The antibody covers a patch of bacteriophage T7 gp13, a probable scaffold protein, where an aromatic turn lies beside a lysine-rich helix. The heavy chain sits over the turn and nearby loops, while the light chain meets the helix and the target's amino terminus.

Target sequence: MMTIRPTKSTDFEVFTPAHHDILEAKAAGIEPSFPDASECVTLSLYGFPLAIGGNCGDQCWFVTSDQVWRLSGKAKRKFRKLIMEYRDKMLEKYDTLWNYVWVGNTSHIRFLKTIGAVFHEEYTRDGQFQLFTITKGG

Starting antibody Fv: VH: EVQLVQSGAEVKKPGESLKISCKGSGYTSSIQIDGWVRQMPGKGLEWMGIINIDFSTARYSPSFQGQVTISADKSITTAYLQWSSLKASDTAMYYCARANSDYALAYWGQGTLVTVSS VL: DIVMTQTPLSSPVTLGQPASISCRSSQSLDDSDDYAALSWLQQRPGQPPRLLIYDAFNRASGVPDRFSGSGAGTDFTLKISRVEAEDVGVYYCMQDLQDPYTFGGGTKVEIK

Backbone model:
């Protein structure tokens, strides 16, 4: 079934990020890399990773696999529900969750809007990354 | 439509190696995750393990860990089940089954009968 | 491991009469979205298994509406409202909640 679990180091060996997430790392001028598995959570299907994410305090992040687009409508709704449950858990700890997202990562931006992200066009980084926030009640 | 075609029946002697295959066709938007299921003569079904073909990463039932190898060839959408040294107790029907995003054993192959006798 | 126990072992049925098959799991099969990770398979004589029911109650594509699933938690039931000759075979419940995935022992449905 589809669940969120602590990340295993073997998840990194098999996980292929979506093309837009790879382009986002290149736009930031960095090599794509993951933190230690102990700092991450994995959204899995039948034990195989579909997304990897985590928090640095109130700064939240996640990376998806291209395979997410192949999910059925029911499975996509469950994927979103699991992300929203994780969001709600983090909002018990922090008033605001935030990050910057590459403006070219249009699928990620659309998804973030569906889970309550508000984009602040006046706060950009290098003209390429846009601030978003997620709060209780909006 | 998803179709799973397995390799033909095998007659082997104890100690021989064997690799059987399961080729998927009718590509859909589904995730390509295949399980292997054993059915010993006159017995029920036993889950042996599962593989994500795109990752070539397998997980095994504890009962089969170290007994078989599950592998894949992504370029031809094929999963494999392999023994390094067959035993008479490996005589069984072996099925592959493909998951989709909603349930684990959605589409089944026709089965491969493996007979191991001296 | 989640142990799956099916009853009865054999269910001889007169054509046109109902059949009822029970499956009990050693722990709850409910998952985080309140669906149960419980499937029902049919294996006709000499054929591979076929998915009938997933999520405890959803019929797979092409499955006649005389098949219905029910239950939650640890207790599940497959019903055939009017048994036909083509329904002869062995029926298995299966859980895919956690590794290892496990099957019930099977229930043989036959015409008496």
């Amino acid at each position: 079934m589809m669940t969120i679990r602590p990340t295993k180091s073997t998840d990194f060996e098999v996980f292929t990020p979506a093309h837009h997430d790879i382009l986002e790392a290149k736009a930031a001028g960095i090599e794509p890399s993951f933190p230690d598995a102990s700092e991450c959570v994995t959204l899995s299907l039948y034990g195989f990773p579909l997304a990897i994410g985590g928090n640095c305090g109130d700064q939240c992040w996640f990376v998806t696999s291209d395979q997410v687009w192949r999910l059925s409508g029911k499975a996509k709704r469950k994927f979103r529900k699991l992300i929203m449950e994780y969001r709600d858990k983090m909002l018990e700890k922090y008033d605001t969750l935030w990050n910057y997202v590459w403006v070219g990562n249009t699928s990620h931006i659309r998804f973030l809007k569906t889970i309550g992200a508000v984009f602040h066009e006046e706060y950009t980084r290098d003209g390429q990354f846009q601030l978003f926030t997620i709060t209780k009640g909006g | 439509e998803v179709q799973l075609v397995q390799s033909g029946a095998e007659v082997k002697k104890p100690g021989e190696s064997l690799k059987i295959s399961c080729k998927g066709s009718g590509y859909t938007s589904s995730i390509q995750i295949d399980g292997w299921v054993r059915q010993m003569p006159g017995k029920g079904l036993e889950w042996m393990g599962i593989i994500n073909i795109d990752f070539s990463t397998a997980r095994y039932s504890p009962s089969f860990q170290g007994q078989v190898t599950i592998s894949a060839d992504k370029s031809i959408t094929t999963a494999y089940l392999q023994w390094s040294s067959l035993k008479a107790s490996d005589t069984a029907m072996y099925y592959c089954a493909r998951a989709n995003s909603d349930y684990a054993l959605a589409y089944w192959g026709q089965g491969t009968l493996v007979t191991v006798s001296s | 491991d989640i142990v799956m126990t099916q009853t009865p072992l054999s269910s001889p049925v007169t054509l046109g009469q109902p059949a009822s098959i029970s499956c009990r799991s050693s722990q709850s099969l409910d998952d985080s979205d309140d669906y149960a990770a419980l499937s029902w398979l049919q294996q006709r004589p000499g054929q591979p298994p076929r998915l009938l029911i997933y999520d405890a109650f959803n019929r797979a594509s092409g499955v006649p509406d005389r098949f219905s699933g029910s239950g939650a938690g640890t207790d599940f039931t497959l019903k055939i409202s009017r048994v036909e000759a083509e329904d002869v075979g062995v029926y298995y419940c299966m859980q895919d909640l956690q590794d290892p995935y496990t099957f019930g022992g099977g229930t043989k449905v036959e015409i008496k």

All structures and binding effects described here are computed, and none has been measured. Binder residues are always marked heavy or light, and unmarked residues belong to the target. Numbering runs sequentially along each chain, without an antibody numbering scheme. Each variant is built on the best design so far, called the template, and compared with it.

## Variant 1: heavy T57S, light A37H

For this binder, heavy T57S with light A37H is predicted to help binding slightly. In CDR-H2, heavy S57 gives up a methyl group but still rests against V14 and F48. In CDR-L1, light H37 offers a ring to M1, which the alanine already touches. The partners stay the same, so the contacts leave the gain unexplained. Both edits enter the template.

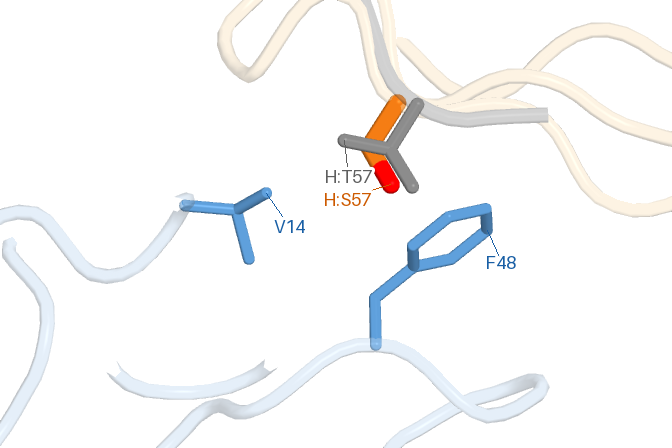
Heavy T57S beside V14 and F48, with the old side chain gray, the new one orange and target residues blue. These views use one predicted model apiece and draw its polar contacts as dashes; the discussion ignores those that don't recur across predictions.

## Variant 2: heavy F55Y, N100T; light D33T, Y35D

Between the template and the variant carrying heavy F55Y and N100T with light D33T and Y35D, the better predicted binder is the variant. Heavy Y55 keeps the phenylalanine's contacts with V14, P49 and Q67, reaches F48, and adds hydrogen bonds to S65 and the P49 backbone. A ring with a polar tip plausibly suits this mixed surface. Heavy T100 retains a backbone hydrogen bond to Y46.

On the helix, light T33 trades a salt bridge to K78 for a hydrogen bond and extends its packing to K81 and L82. Light D35 gives up the tyrosine's contact with K74 and supplies a replacement bridge to K78. All four edits carry forward, and the credit cannot be divided among them.

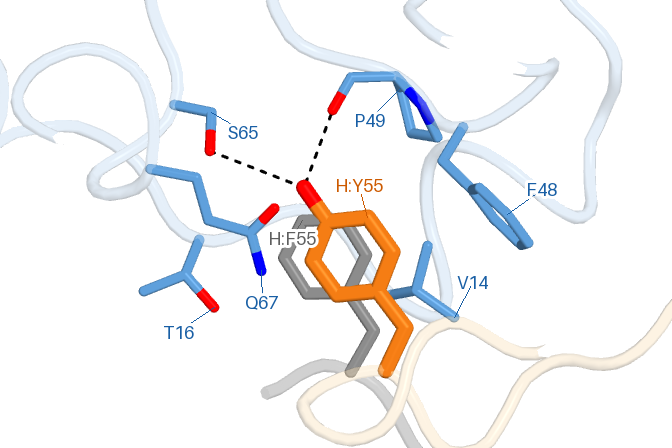
Heavy F55Y among V14, T16, F48, P49, S65 and Q67.

## Variant 3: heavy S29R, Y55L, A104P; light H37P

In predicted binding, heavy S29R, Y55L and A104P with light H37P leave the binder on par with the template. Heavy L55 loses both tyrosine hydrogen bonds and touches only Q67. Heavy P104, lacking an amide hydrogen, loses its backbone bond to Y46, while light P37 stays against M1. Heavy R29 may compensate by meeting W69 and bonding to R70 through its backbone. The template stands.

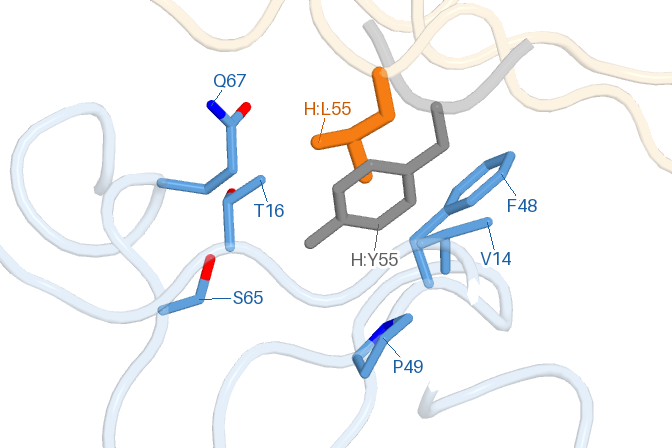
Heavy Y55L with V14, F48, P49, S65 and Q67.

## Variant 4: heavy S30E; light Y54W, Y101A

Heavy S30E with light Y54W and Y101A is computed to be binding-neutral. Light W54, a framework residue, lies against K74, which the tyrosine only grazes. Light A101 loses a faint contact with Y46. Heavy E30 loses its backbone bond to R70, but heavy T28 and heavy S29 take over that role, suggesting an adaptable loop. None of the edits is kept.

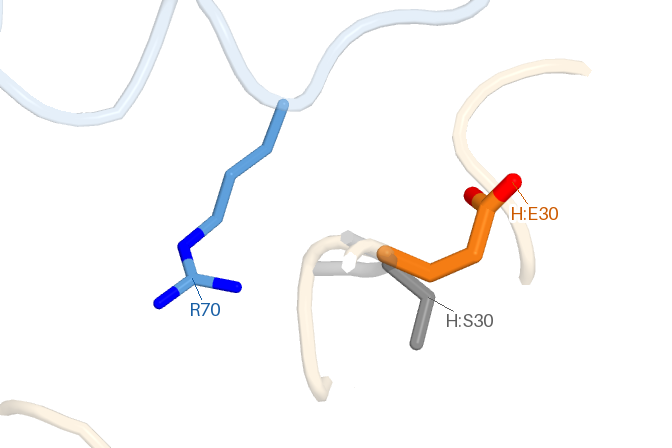
Heavy S30E next to R70.

## Variant 5: light D35A, N58D, L97F

Of the template and the light D35A, N58D and L97F variant, neither is predicted to bind better. Light A35 cannot form a salt bridge with K78, and light D31 loses its own. Meanwhile light D58 gains one with K74, and light D55 gains one with K78, so the charge pairings may simply balance. Light F97 covers M1 as leucine does. The template is unchanged.

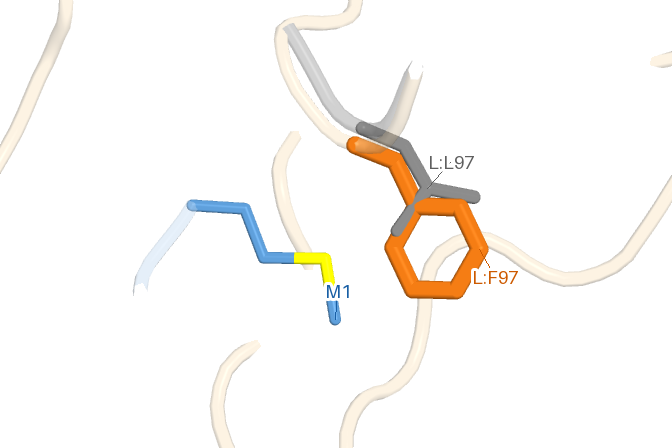
Light L97F beside M1.

## Variant 6: heavy S30E, A104M

Heavy S30E and A104M give a binder expected to match the template. Both positions keep their backbone hydrogen bonds, heavy E30 to R70 and heavy M104 to Y46, and the methionine leans on Y46 as alanine does. Main-chain bonds can survive a change of side chain, which probably explains the tolerance. Neither edit is adopted.

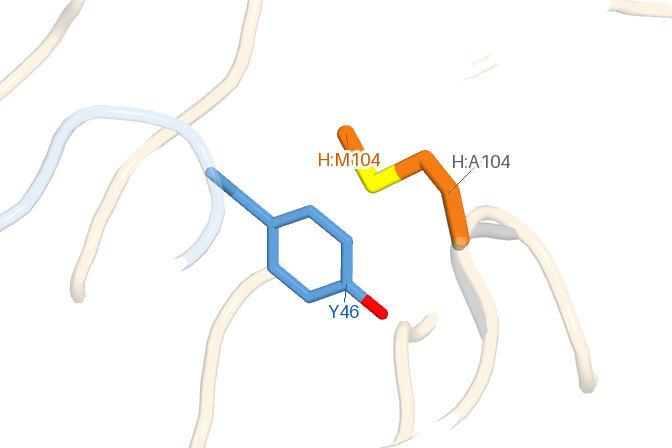
Heavy A104M beside Y46.

## Variant 7: heavy Q32L; light N58D, D99E

Together, heavy Q32L and light N58D and D99E slightly help modelled binding. In CDR-L2, light D58 turns a glancing contact with K74 into a salt bridge. Heavy L32 remains at the fringe of R70, and light E99 just reaches Y46. The bridge is a plausible contributor, and here it comes with light D35 intact, unlike in variant 5, but its effect is not isolated. All three edits join the template.

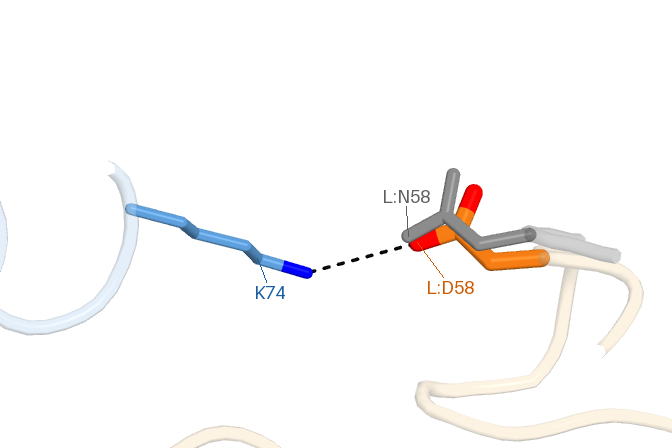
Light N58D next to K74.

## Variant 8: heavy S29F, Y55Q, T100S, A104P

Comparing the template with the heavy S29F, Y55Q, T100S and A104P variant, the prediction favors neither. In the current template, heavy Y55 lies on V14 and F15 and hydrogen-bonds to T16 and D66, whereas glutamine keeps only V14. Heavy F29 makes no lasting contact. Heavy P104 again loses its bond to Y46, but heavy S100 keeps its own, and the backbones of heavy S101 and heavy D102 add others, perhaps covering the losses. The template stays.

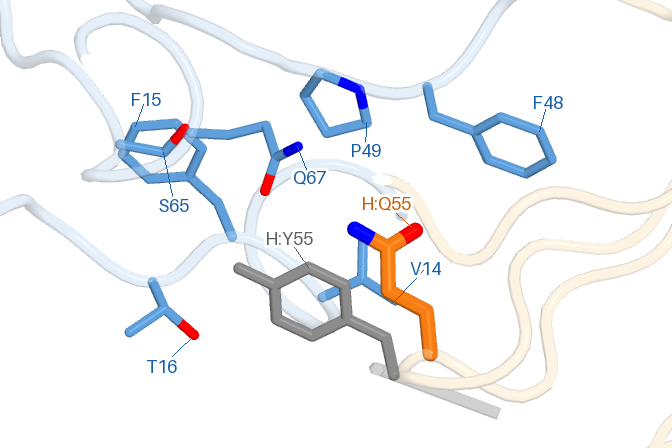
Heavy Y55Q with V14, F15, T16 and neighboring target residues.

## Variant 9: heavy Y55Q, A99P; light T33S

Heavy Y55Q and A99P with light T33S are predicted to make the binder slightly inferior to the template. Heavy Q55 touches V14 and bonds to its backbone but abandons F15, T16 and D66. Heavy P99 still meets Y46, though heavy A104 no longer packs there. Light S33 loses L82 and the hydrogen bond to K78. Thinner contacts on both chains may add up, and the edits are dropped.

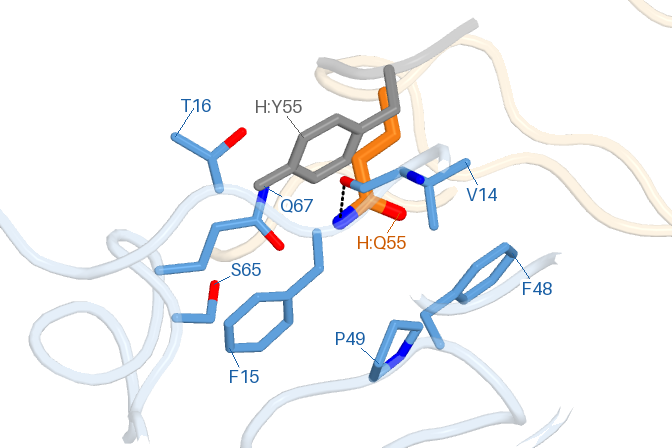
Heavy Y55Q shown against V14, F15, T16, F48 and Q67.

## Variant 10: heavy I33M, Y55V, R59I

For this binder, heavy I33M, Y55V and R59I are predicted to be binding-neutral. Heavy M33 keeps F48 but lets go of Y46, and heavy V55 retains only V14. Heavy I59 still covers G47 and F48, without the arginine's bond to the Y46 backbone. New bonds from heavy S30 to R70 and light T33 to E85 may offset these losses. The tyrosine appears dispensable in this combination, but the template is retained.

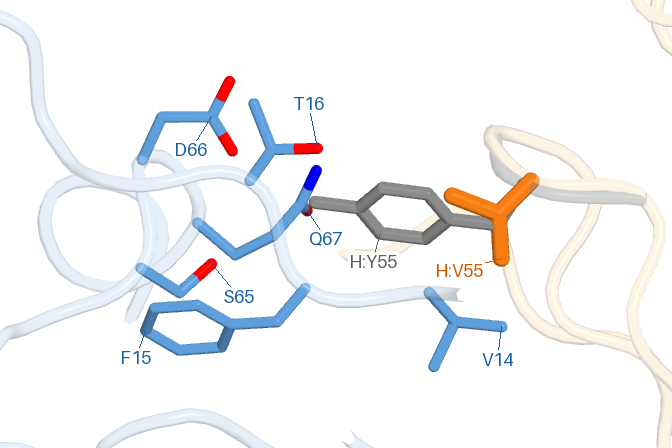
Heavy Y55V among V14, F15, T16, S65, D66 and Q67.

## Variant 11: heavy I51M, N52F; light H37Y, D55E

Between the template and the variant with heavy I51M and N52F plus light H37Y and D55E, neither has the edge in computed binding. Heavy F52 adds Q67 to its contact with F48, and heavy M51 loses a marginal touch on F48. Light Y37 keeps M1 and gains a hydrogen bond to K78, while light E55 preserves the K74 bridge. Possibly cancelling the gains, heavy R59 loses its bond to Y46 and approaches the like-charged K8. Nothing carries forward.

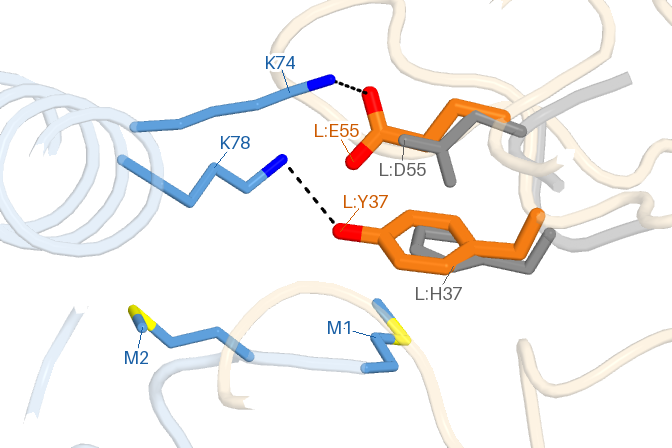
Light H37Y and light D55E with M1, M2, K74 and K78.

## Variant 12: heavy S30E, N52L; light D96M

Heavy S30E and N52L with light D96M leave predicted binding level with the template. Heavy L52 rests on F48 just as asparagine does, so that contact seems not to need a polar group. Light M96 settles against Y46 and heavy E30 gains a backbone bond to R70, while heavy Y55 loses F15 and T16. The template remains in place.

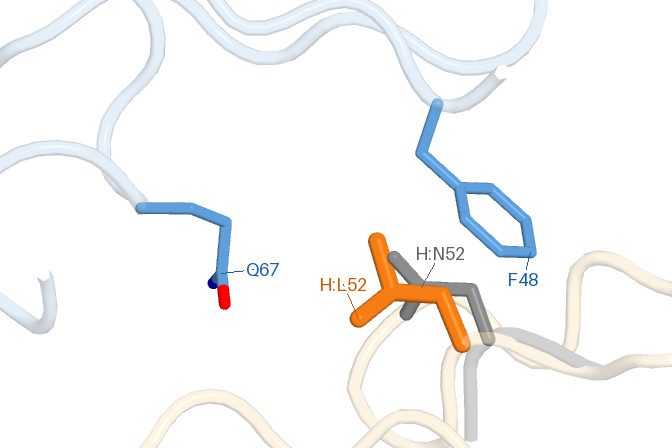
Heavy N52L beside F48 and Q67.

## Variant 13: heavy S29F, S30G, I31V; light H37V

Heavy S29F, S30G and I31V with light H37V neither help nor hinder modelled binding. Heavy F29 and heavy V31 only skim the surface around R70, much like the residues they replace, while heavy G30 gains a backbone bond to it. Light V37 maintains contact with M1, as every residue tried there does. The edits are set aside.

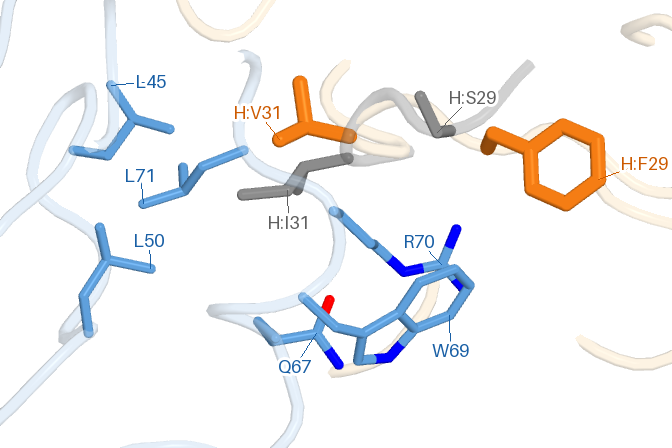
Heavy I31V and heavy S29F near L45, W69, R70 and L71.

## Variant 14: heavy S29R, S30G, Y103A

Of the template and the heavy S29R, S30G and Y103A variant, the better predicted binder is, by a slight margin, the variant. Heavy G30 bonds to R70 through its backbone, while heavy R29 only brushes W69 and R70. Heavy A103 keeps the backbone bond to Y46, so the ring it replaces appears unnecessary. Elsewhere, heavy I31 gains packing with Y46, and light L97 with M1. The glycine makes the same bond in variant 13 without a net gain, so that bond alone is an incomplete explanation. All three edits enter the template.

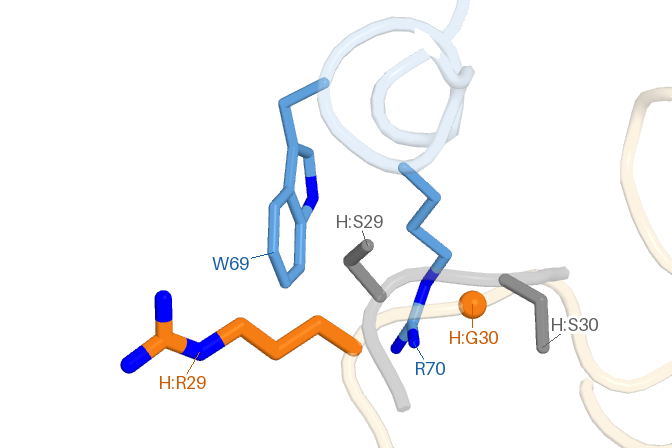
Heavy S29R and heavy S30G beside W69 and R70.

## Variant 15: heavy Y55E, A99P; light T33S

Heavy Y55E and A99P with light T33S are expected to make the binder inferior to the template. Heavy E55 keeps V14 and bonds to Q67 but loses F15, T16 and D66. Heavy P99 stays on Y46. Light S33 gains a bond to E85 while giving up K78 and L82. The drop exceeds that of variant 9, which has glutamine in place of this glutamate. A negative charge near D66 may be unwelcome, although the templates also differ. The edits are discarded.

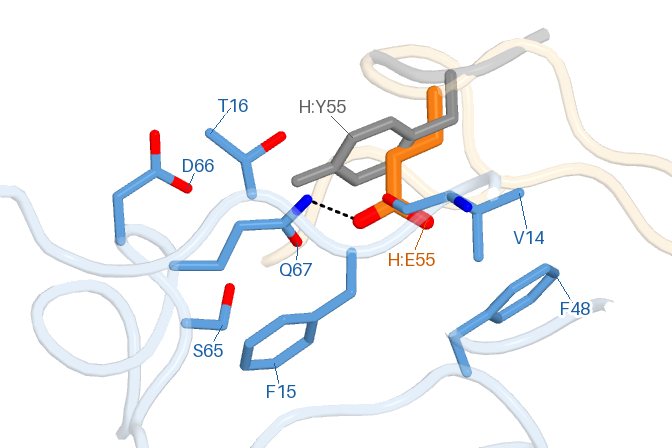
Heavy Y55E among V14, F15, T16, D66 and Q67.

## Variant 16: heavy G30Y, A104F; light S32L

Heavy G30Y and A104F with light S32L are binding-neutral in the prediction. Heavy Y30 keeps the backbone bond to R70, and heavy F104 keeps both the backbone bond and the packing with Y46, so neither ring finds a new partner. Light L32, having no hydroxyl, loses the hydrogen bond to E85. The template holds.

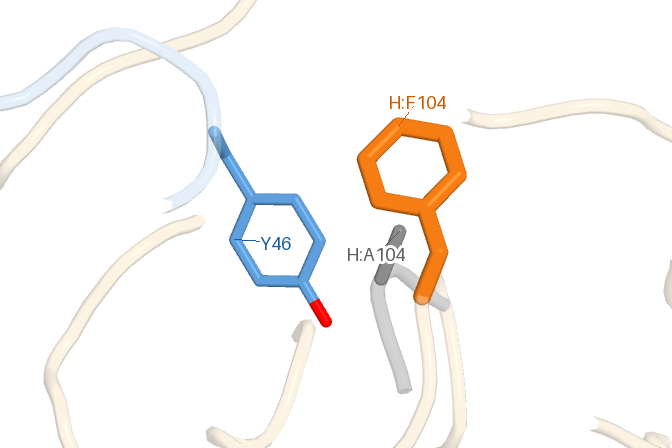
Heavy A104F beside Y46.

## The final design and what the target wants

The best design is variant 14, predicted to bind far better than the start. It carries heavy S29R, S30G, Q32L, F55Y, T57S, N100T and Y103A, together with light D33T, Y35D, A37H, N58D and D99E.

Final sequence: VH: EVQLVQSGAEVKKPGESLKISCKGSGYTRGILIDGWVRQMPGKGLEWMGIINIDYSSARYSPSFQGQVTISADKSITTAYLQWSSLKASDTAMYYCARATSDAALAYWGQGTLVTVSS VL: DIVMTQTPLSSPVTLGQPASISCRSSQSLDDSTDDAHLSWLQQRPGQPPRLLIYDAFDRASGVPDRFSGSGAGTDFTLKISRVEAEDVGVYYCMQDLQEPYTFGGGTKVEIK

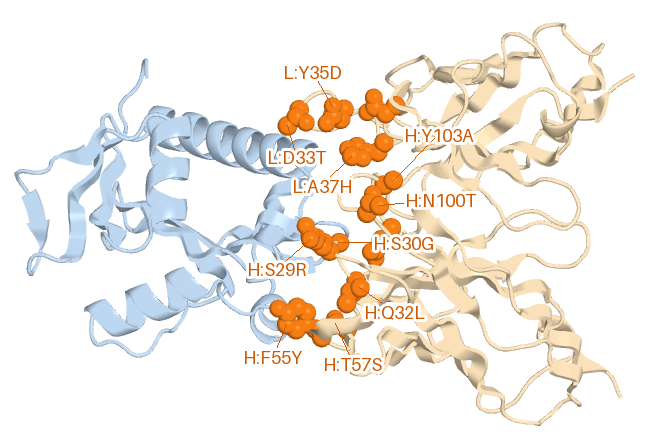
The final complex, with the target pale blue, the binder pale orange and side chains that differ from the start as orange spheres.

The confidently modelled interface centers on Y46 and F48. The predictions favor a CDR-H3 whose backbone hydrogen-bonds to Y46 at heavy positions 100, 103 and 104, where small side chains suffice. Around F48 they favor packing surface, supplied by heavy I33, heavy I50, heavy N52 and heavy R59. Tyrosine at heavy 55 suits the partly polar patch of V14, F15, T16 and D66, though uncharged replacements are tolerated in some combinations.

Along the helix, the predictions favor acidic residues at light 31 and 35, facing K78, and at light 55 and 58, facing K74, with threonine at light 33 providing both a hydroxyl and packing. They show no advantage for variants with added bulk at heavy 30, 52 or 104, and light 37 accepts varied side chains against M1. The combination they disfavor is glutamine or, more strongly, glutamate at heavy 55 together with proline at heavy 99 and serine at light 33.